# Fitting a helical minibinder to the C-terminal domain of CapF

How do you get a helix to hold on to a surface built mostly from strands and loops? This site on the C-terminal domain of bacterial CapF, a capsular polysaccharide assembly protein, mixes greasy side chains with exposed backbone groups. A binder has to cover the grease while offering partners to the polar atoms it takes away from water.

The target sequence: MGKVRRLAIGEKAWTDARGWVLNPLPLAGLEGKPLGNFHVASMQPGAIRGNHAHGSAAEWLLFCGGPAALIAGEEEILVSGTEPELFEIPPGLPHAIVNRSDREIFVVVFYEEKELQTAPAKLL

The starting design, a 63-residue minibinder: DEILEELRRLAEEMPDEQGREFARHLIEQYEAAKGMSPERRERFGQFLIQLGAAMLEMKRRQQ

Predicted complex (target, then binder):
Amino acid sequence: MGKVRRLAIGEKAWTDARGWVLNPLPLAGLEGKPLGNFHVASMQPGAIRGNHAHGSAAEWLLFCGGPAALIAGEEEILVSGTEPELFEIPPGLPHAIVNRSDREIFVVVFYEEKELQTAPAKLL
Amino acid sequence: DEILEELRRLAEEMPDEQGREFARHLIEQYEAAKGMSPERRERFGQFLIQLGAAMLEMKRRQQ
């Protein structure tokens, strides 16, 4: 089965004194495609989200803030929060996220399907 | 509601259908957030504006 991938943002982001600008859809291979669905998760300090796996569809997570962690399969990936970080979760891979900072963060979650099949998978 | 007006303006300025669909999703989420405290909804809405503005800016750079 696949592993989580950190996607290189590189030239697809623009940072200046005002903040950053990023279009994550090309990085996920979704540029020009109908957008299936997405949502924005607000996460209070210490909040945990996920603890599930999605059946046949990939999911992308754009972390906007941190420190945070992405637990995916047997890996723990630390998210510094100094810049946006984008991850691809392959189909079927159990995952959870946690805000390890003392402030609210946002995570943009998007996928190509209109609905995701979701099964519980406790990791945190 | 100034956040809703700005999100609608962003949707109108999108140069393609994907961008307009993106902005409509932002609006739907802002509308759904009425259960948040006013302060949390304000921060959430400002973040949604940031996302829409970022998408619009990147699409303009690609034109």

The binder meets the site with its second and third helices. Each design below makes replacements in the current lead, the best design so far, and is compared with it. All structures and changes in binding are computed, not measured.

## 1. Binder positions 22, 40 and 61

This design has leucine in place of Phe22, tryptophan in place of Arg40 and asparagine in place of Arg61. Here's the takeaway: predicted binding deteriorates sharply.

In the lead, Phe22 rests against target Leu35 and Phe38, Arg40 grazes target Ser42, Gln44 and Glu104, and Arg61 lies against target Trp14. The variant has no reliable pose, and the blame cannot be divided among its replacements.

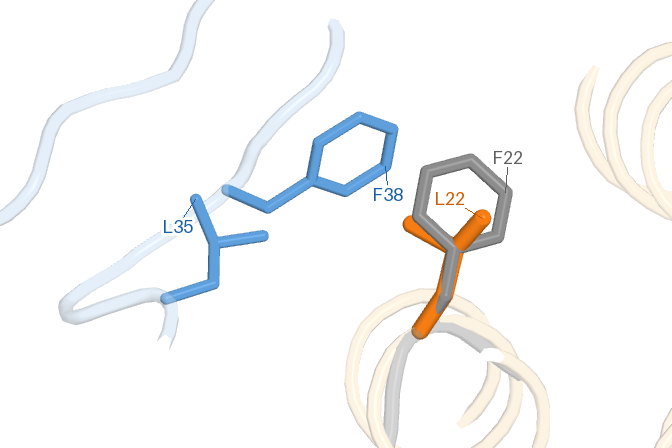
Leucine in place of Phe22 near target Leu35 and Phe38, with the old side chain gray, the new one orange and target residues blue. Only one of the repeated predictions is pictured each time, with dashes for its possible hydrogen bonds; only those that persist from model to model count as bonds in the text.

## 2. Binder position 40

With histidine in place of Arg40, the predicted interaction is greatly weakened.

Arginine's light contacts with target Ser42, Gln44 and Glu104 hardly explain such a loss, and the variant's pose is uncertain. Perhaps a long, positive side chain suits the neighborhood of acidic Glu104 better than a short, mostly neutral ring.

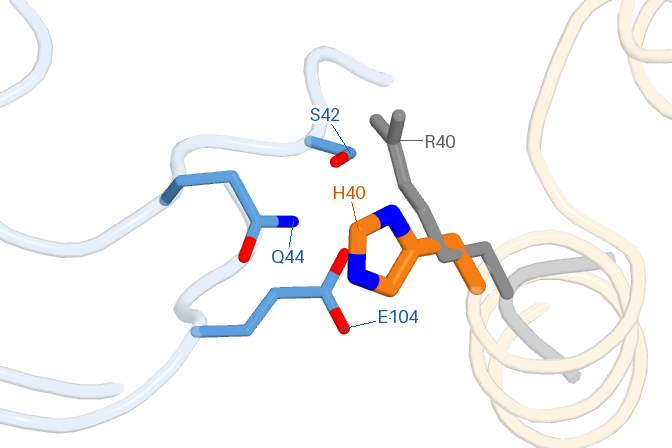
Histidine in place of Arg40, with target Ser42, Gln44 and Glu104.

## 3. Binder position 47

The variant with leucine in place of Phe47 is compared with the current lead, and its predicted binding is judged far worse.

Phe47, on helix 3, sits against a hydrophobic cluster of target Val40, Cys64, Phe106 and Val108. Leucine yields no dependable pose. It is greasy too, but probably too small to replace the ring.

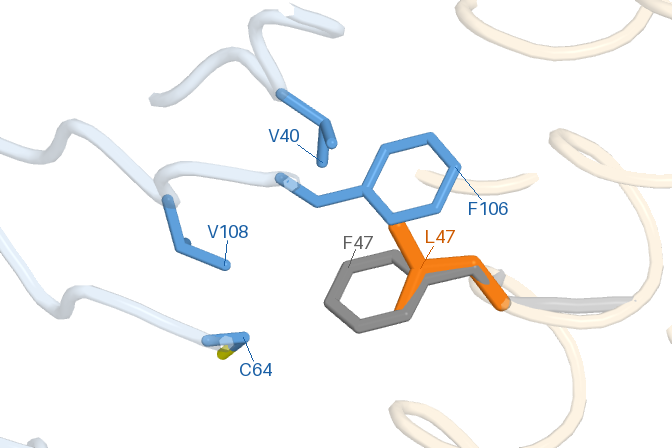
Leucine in place of Phe47, laid onto the earlier design's pose, with target Val40, Cys64, Phe106 and Val108.

## 4. Binder position 26

The design with tyrosine in place of Leu26 is predicted to bind the target worse.

Leu26, on helix 2, leans against target Phe38. A larger ring with a hydroxyl may crowd that contact, though the modelled pose is too uncertain to tell.

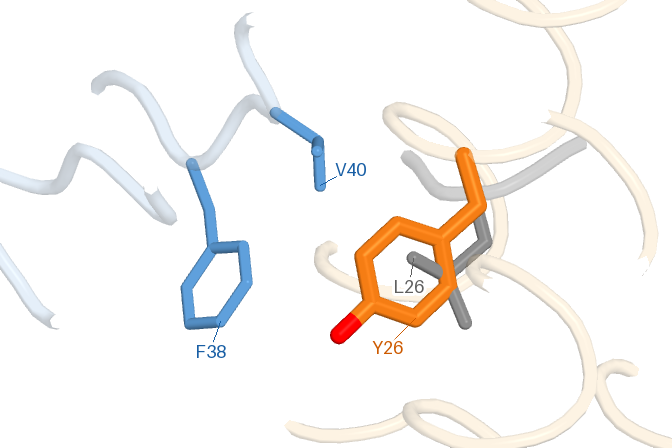
Tyrosine in place of Leu26, with target Phe38 and Val40.

## 5. Binder position 21

Here's the takeaway for tyrosine in place of Glu21: predicted binding holds steady.

Both side chains touch target Leu35, but the backbone hydrogen bond shifts from Leu35 to target Gly36. Binder His25 gains a hydrogen bond to target Asn37 and binder Arg40 meets target Gln44, while binder Gln18 loses contact with target Glu31. The trades appear to cancel, and the lead keeps glutamate.

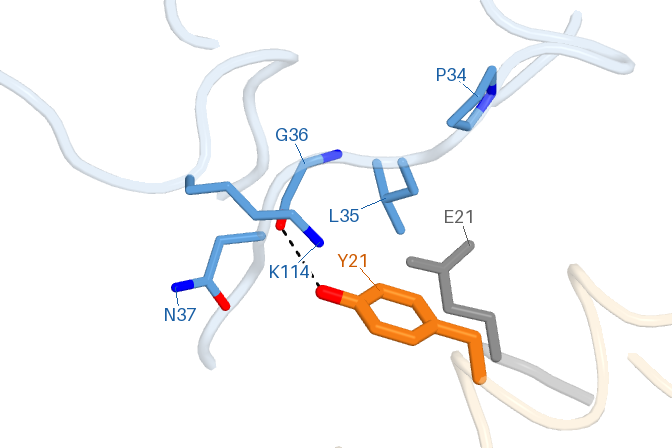
Tyrosine in place of Glu21, with target Pro34, Leu35, Gly36, Asn37 and Lys114.

## 6. Binder position 50

With phenylalanine in place of Gln50, the modelled interaction is preserved.

Glutamine only brushes target Trp20, whereas the new ring settles against it. That extra contact brings no clear predicted gain, so the starting design remains the lead.

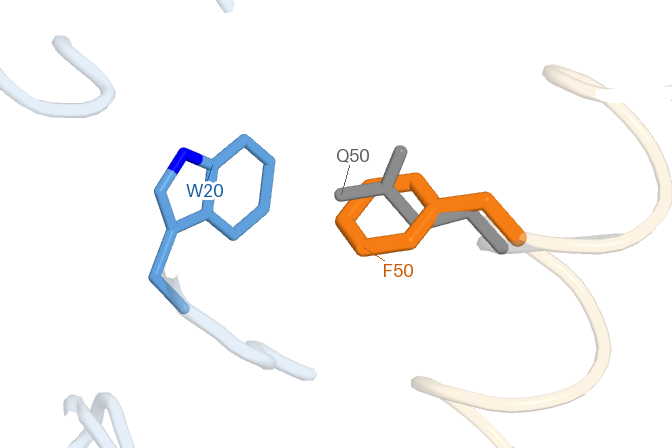
Phenylalanine in place of Gln50, with target Trp20.

## 7. Binder position 47

Set against the current lead, the design with tyrosine in place of Phe47 is judged far worse in predicted binding.

Tyrosine adds only a hydroxyl, yet the complex can no longer be placed reliably. The cluster of target Val40, Cys64, Phe106 and Val108 probably offers that group little room and no good substitute for water.

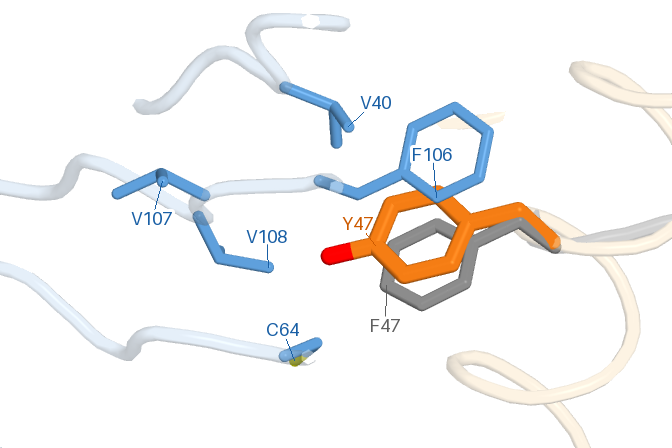
Tyrosine in place of Phe47, laid onto the earlier design's pose, with target Val40, Cys64, Phe106, Val107 and Val108.

## 8. Binder position 47

The variant with isoleucine in place of Phe47 is expected to bind much worse.

Again no trustworthy pose emerges. Isoleucine branches close to the backbone and lacks a flat face. Taken with leucine and tyrosine, this suggests that the target's cluster selects for shape as well as greasiness.

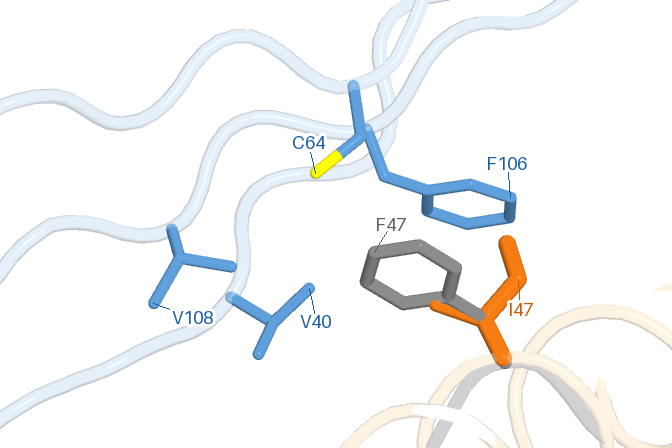
Isoleucine in place of Phe47, laid onto the earlier design's pose, with target Val40, Cys64, Phe106 and Val108.

## 9. Binder position 44

Here's the takeaway for methionine in place of Phe44: predicted binding improves, making this the current lead.

The ring presses against target Val40 and Phe106, while methionine only skims them and target Ser42, so direct contact does not explain the gain. Elsewhere, binder His25 gains a hydrogen bond to the target's Leu35 backbone and binder Arg40 meets target Gln44, though binder Phe22 leaves target Leu35. A flexible side chain may let the helices settle more comfortably.

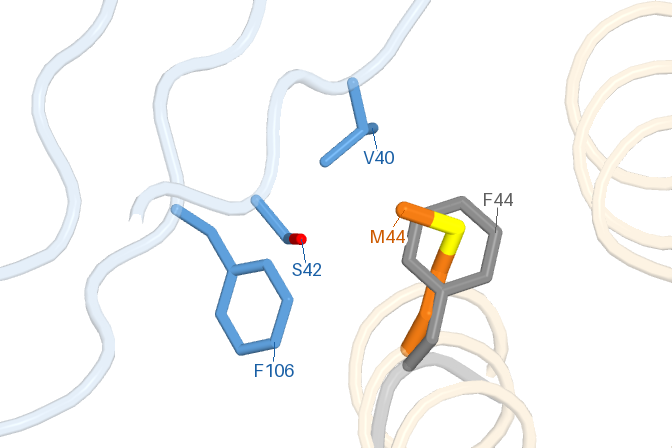
Methionine in place of Phe44, with target Val40, Ser42 and Phe106.

## 10. Binder positions 21, 22 and 47

With glutamine in place of Glu21, tyrosine in place of Phe22 and methionine in place of Phe47, the predicted interaction is severely weakened.

In the lead, Glu21 engages target Pro34 and Leu35, Phe22 touches target Phe38, and Phe47 covers the hydrophobic cluster. The variant's placement is unresolved. Earlier results make the loss of Phe47 a suspect, but this design does not isolate it.

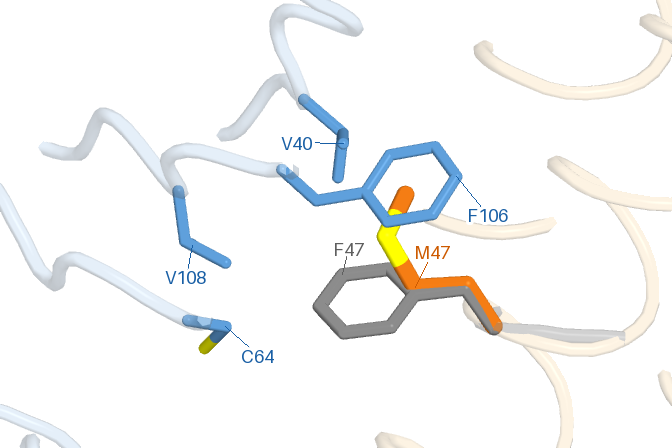
Methionine in place of Phe47, laid onto the earlier design's pose, with target Val40, Cys64, Phe106 and Val108.

## 11. Binder position 29

The design with asparagine in place of Gln29 is compared with the current lead. Its predicted binding is judged far better, and it takes over.

In the outgoing lead, glutamine touches target His39 and hydrogen bonds to the target backbone at Val40. Asparagine keeps both and also bonds to the backbone at Phe38. An amide can donate and accept hydrogen bonds, and the shorter one seems to fit this strand more snugly. Binder Arg40 also gains a hydrogen bond to target Ser42, and binder Phe47 and Leu51 reach target Trp20.

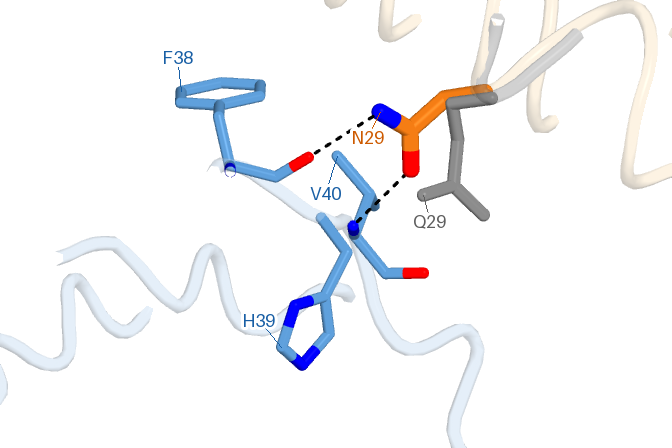
Asparagine in place of Gln29, with target Phe38, His39 and Val40.

## 12. Binder position 48

The variant with methionine in place of Leu48 is predicted to bind far worse.

Either side chain contacts target Val40, so the local picture explains little. However, binder Phe47 loses target Trp20 and binder Leu51 loses target Phe38. In this setting, methionine may disturb how helix 3 sits.

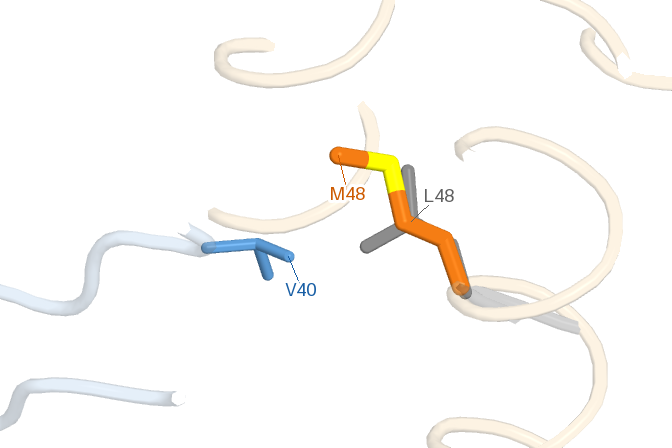
Methionine in place of Leu48, with target Val40.

## 13. Binder positions 21, 33 and 48

This design has glutamine in place of Glu21, serine in place of Ala33 and methionine in place of Leu48. Here's the takeaway: computed binding deteriorates.

Gln21 keeps the hydrogen bond to the target's Leu35 backbone but loses the packing there. Position 33 stays clear of the target, and Met48 still meets target Val40. Binder Phe22 regains target Leu35, but binder Arg40, Met44 and Met58 lose their links to target Ser42, Val40 and Trp14, respectively. No single cause stands out.

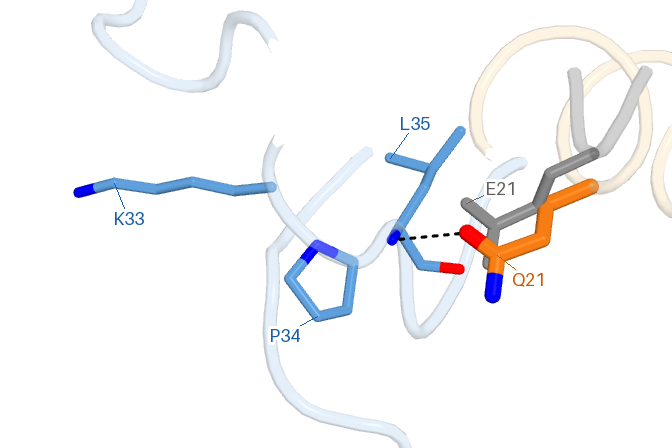
Glutamine in place of Glu21, with target Lys33, Pro34 and Leu35.

## 14. Binder position 5

With alanine in place of Glu5, the predicted interaction is essentially preserved.

Neither side chain on helix 1 makes lasting contact with the target, which fits the neutral result. The Met44 and Asn29 design remains the lead.

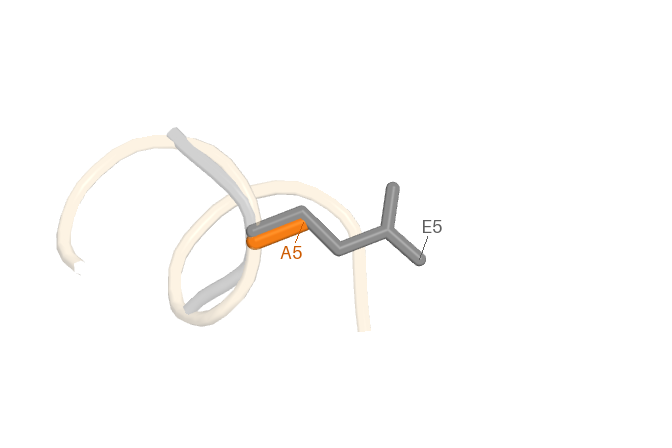
Alanine in place of Glu5, with no target residue close enough to draw.

## 15. Binder positions 18, 36 and 57

This design has phenylalanine in place of Gln18, arginine in place of Met36 and aspartate in place of Glu57. Against the current lead, its predicted binding is judged worse.

Gln18 hydrogen bonds to the target's loop backbone at Leu30 and Lys33. Phenylalanine touches target Glu31 and Leu35 but cannot make those bonds. Arg36 gives up a faint contact with target Ser42, and Asp57 trades target Val21 for a brush with target Trp14. Binder His25, Arg40 and Leu51 also lose contacts. The missing loop bonds are one plausible cause among several.

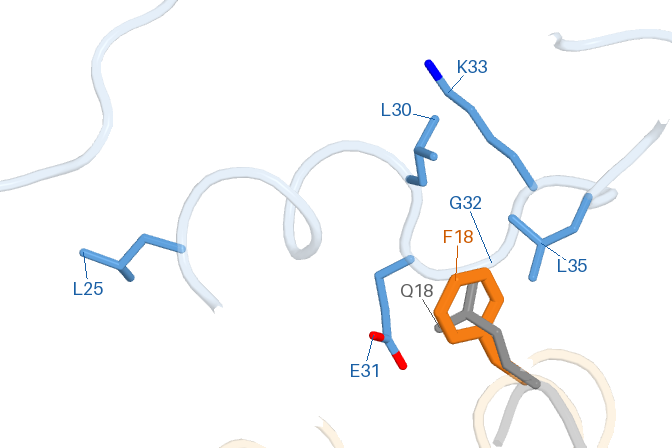
Phenylalanine in place of Gln18, with target Leu25, Leu30, Glu31, Gly32, Lys33 and Leu35.

## 16. Binder position 29

The variant with threonine in place of Asn29 is expected to bind much worse.

Threonine only grazes target Phe38, His39 and Val40, and the backbone hydrogen bonds vanish. Binder Arg40 and Met58 also lose target Ser42 and Trp14. If glutamine is a little long for this strand, threonine is probably too short, and it lacks the amide.

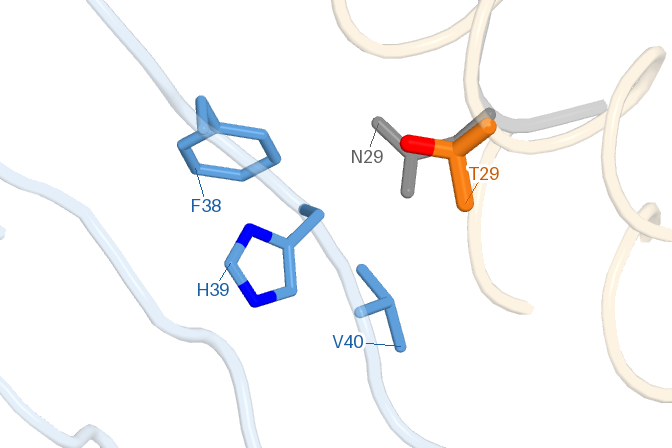
Threonine in place of Asn29, with target Phe38, His39 and Val40.

## 17. Binder position 43

Here's the takeaway for glutamine in place of Arg43: predicted binding falls steeply.

Arginine forms a salt bridge with target Glu104. Neutral, shorter glutamine makes only glancing contact with Glu104 and target Phe106, and binder Leu51 loses target Trp20 and Phe38. The charge pair may help position the whole of helix 3.

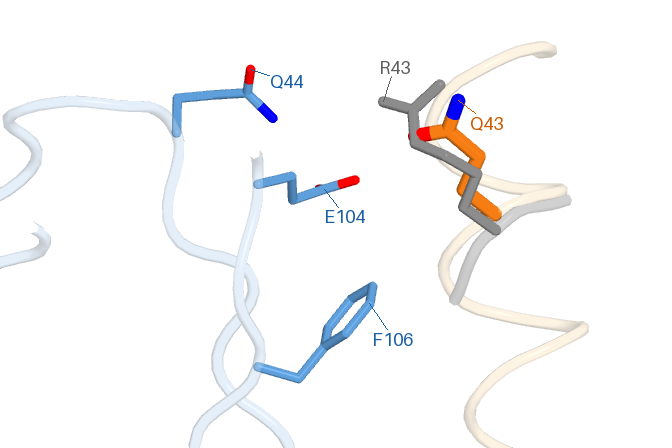
Glutamine in place of Arg43, with target Gln44, Glu104 and Phe106.

## 18. Binder positions 21, 48 and 50

With glutamine in place of Glu21, methionine in place of Leu48 and arginine in place of Gln50, the predicted interaction is strengthened, and this design becomes the lead.

Gln21 retains the hydrogen bond to the target's Leu35 backbone, and Met48 stays against target Val40. Where Gln50 lies against target Trp20, arginine hydrogen bonds to its backbone. Binder Gln18 gains target Gly32, while binder Asn29 loses its bond to target Phe38, and binder Glu57 and Met58 leave target Val21.

Design 13 shares Gln21 and Met48 yet fares worse, which points toward Arg50. But that design also carries Ser33, and Arg50 is never tried alone, so the credit belongs to the combination.

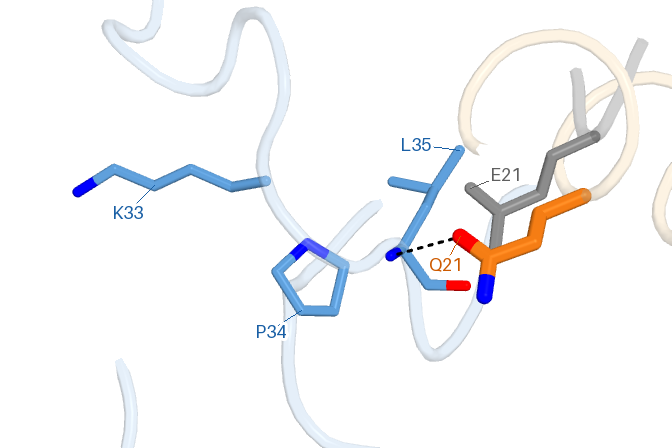
Glutamine in place of Glu21, with target Lys33, Pro34 and Leu35.

## The resulting design and what the target asks for

Design 18 is the best overall, carrying Gln21, Asn29, Met44, Met48 and Arg50. It is predicted to bind far better than the starting design, with a confidently modelled interface.

Its sequence: DEILEELRRLAEEMPDEQGRQFARHLIENYEAAKGMSPERRERMGQFMIRLGAAMLEMKRRQQ

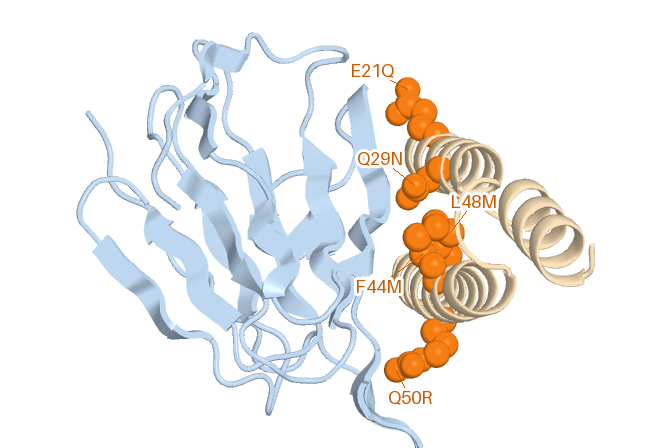
The whole final complex, with the target pale blue, the binder pale orange and side chains that differ from the start as orange spheres.

On helix 3, the predictions favor phenylalanine at 47 against target Val40, Cys64, Phe106 and Val108, with flexible methionine beside it at 44. They favor arginine at 40 and 43, both paired with target Glu104 in the final model. Binder Leu51, Ala54, Met55 and Met58 extend the nonpolar surface, though none is varied here.

On helix 2, they favor asparagine at 29, a short amide facing the target's strand backbone. Binder Phe22, His25 and Leu26 cover target Phe38, while binder Gln18, Gln21 and His25 hydrogen bond to the backbone of the adjoining target loop. Binder positions 5 and 21 appear more forgiving.

The predictions argue against aliphatic or hydroxyl-bearing replacements for Phe47, tyrosine at 26, threonine at 29, and losing either arginine near target Glu104. They also disfavor methionine at 48 on its own, which comes out ahead only together with Gln21 and Arg50.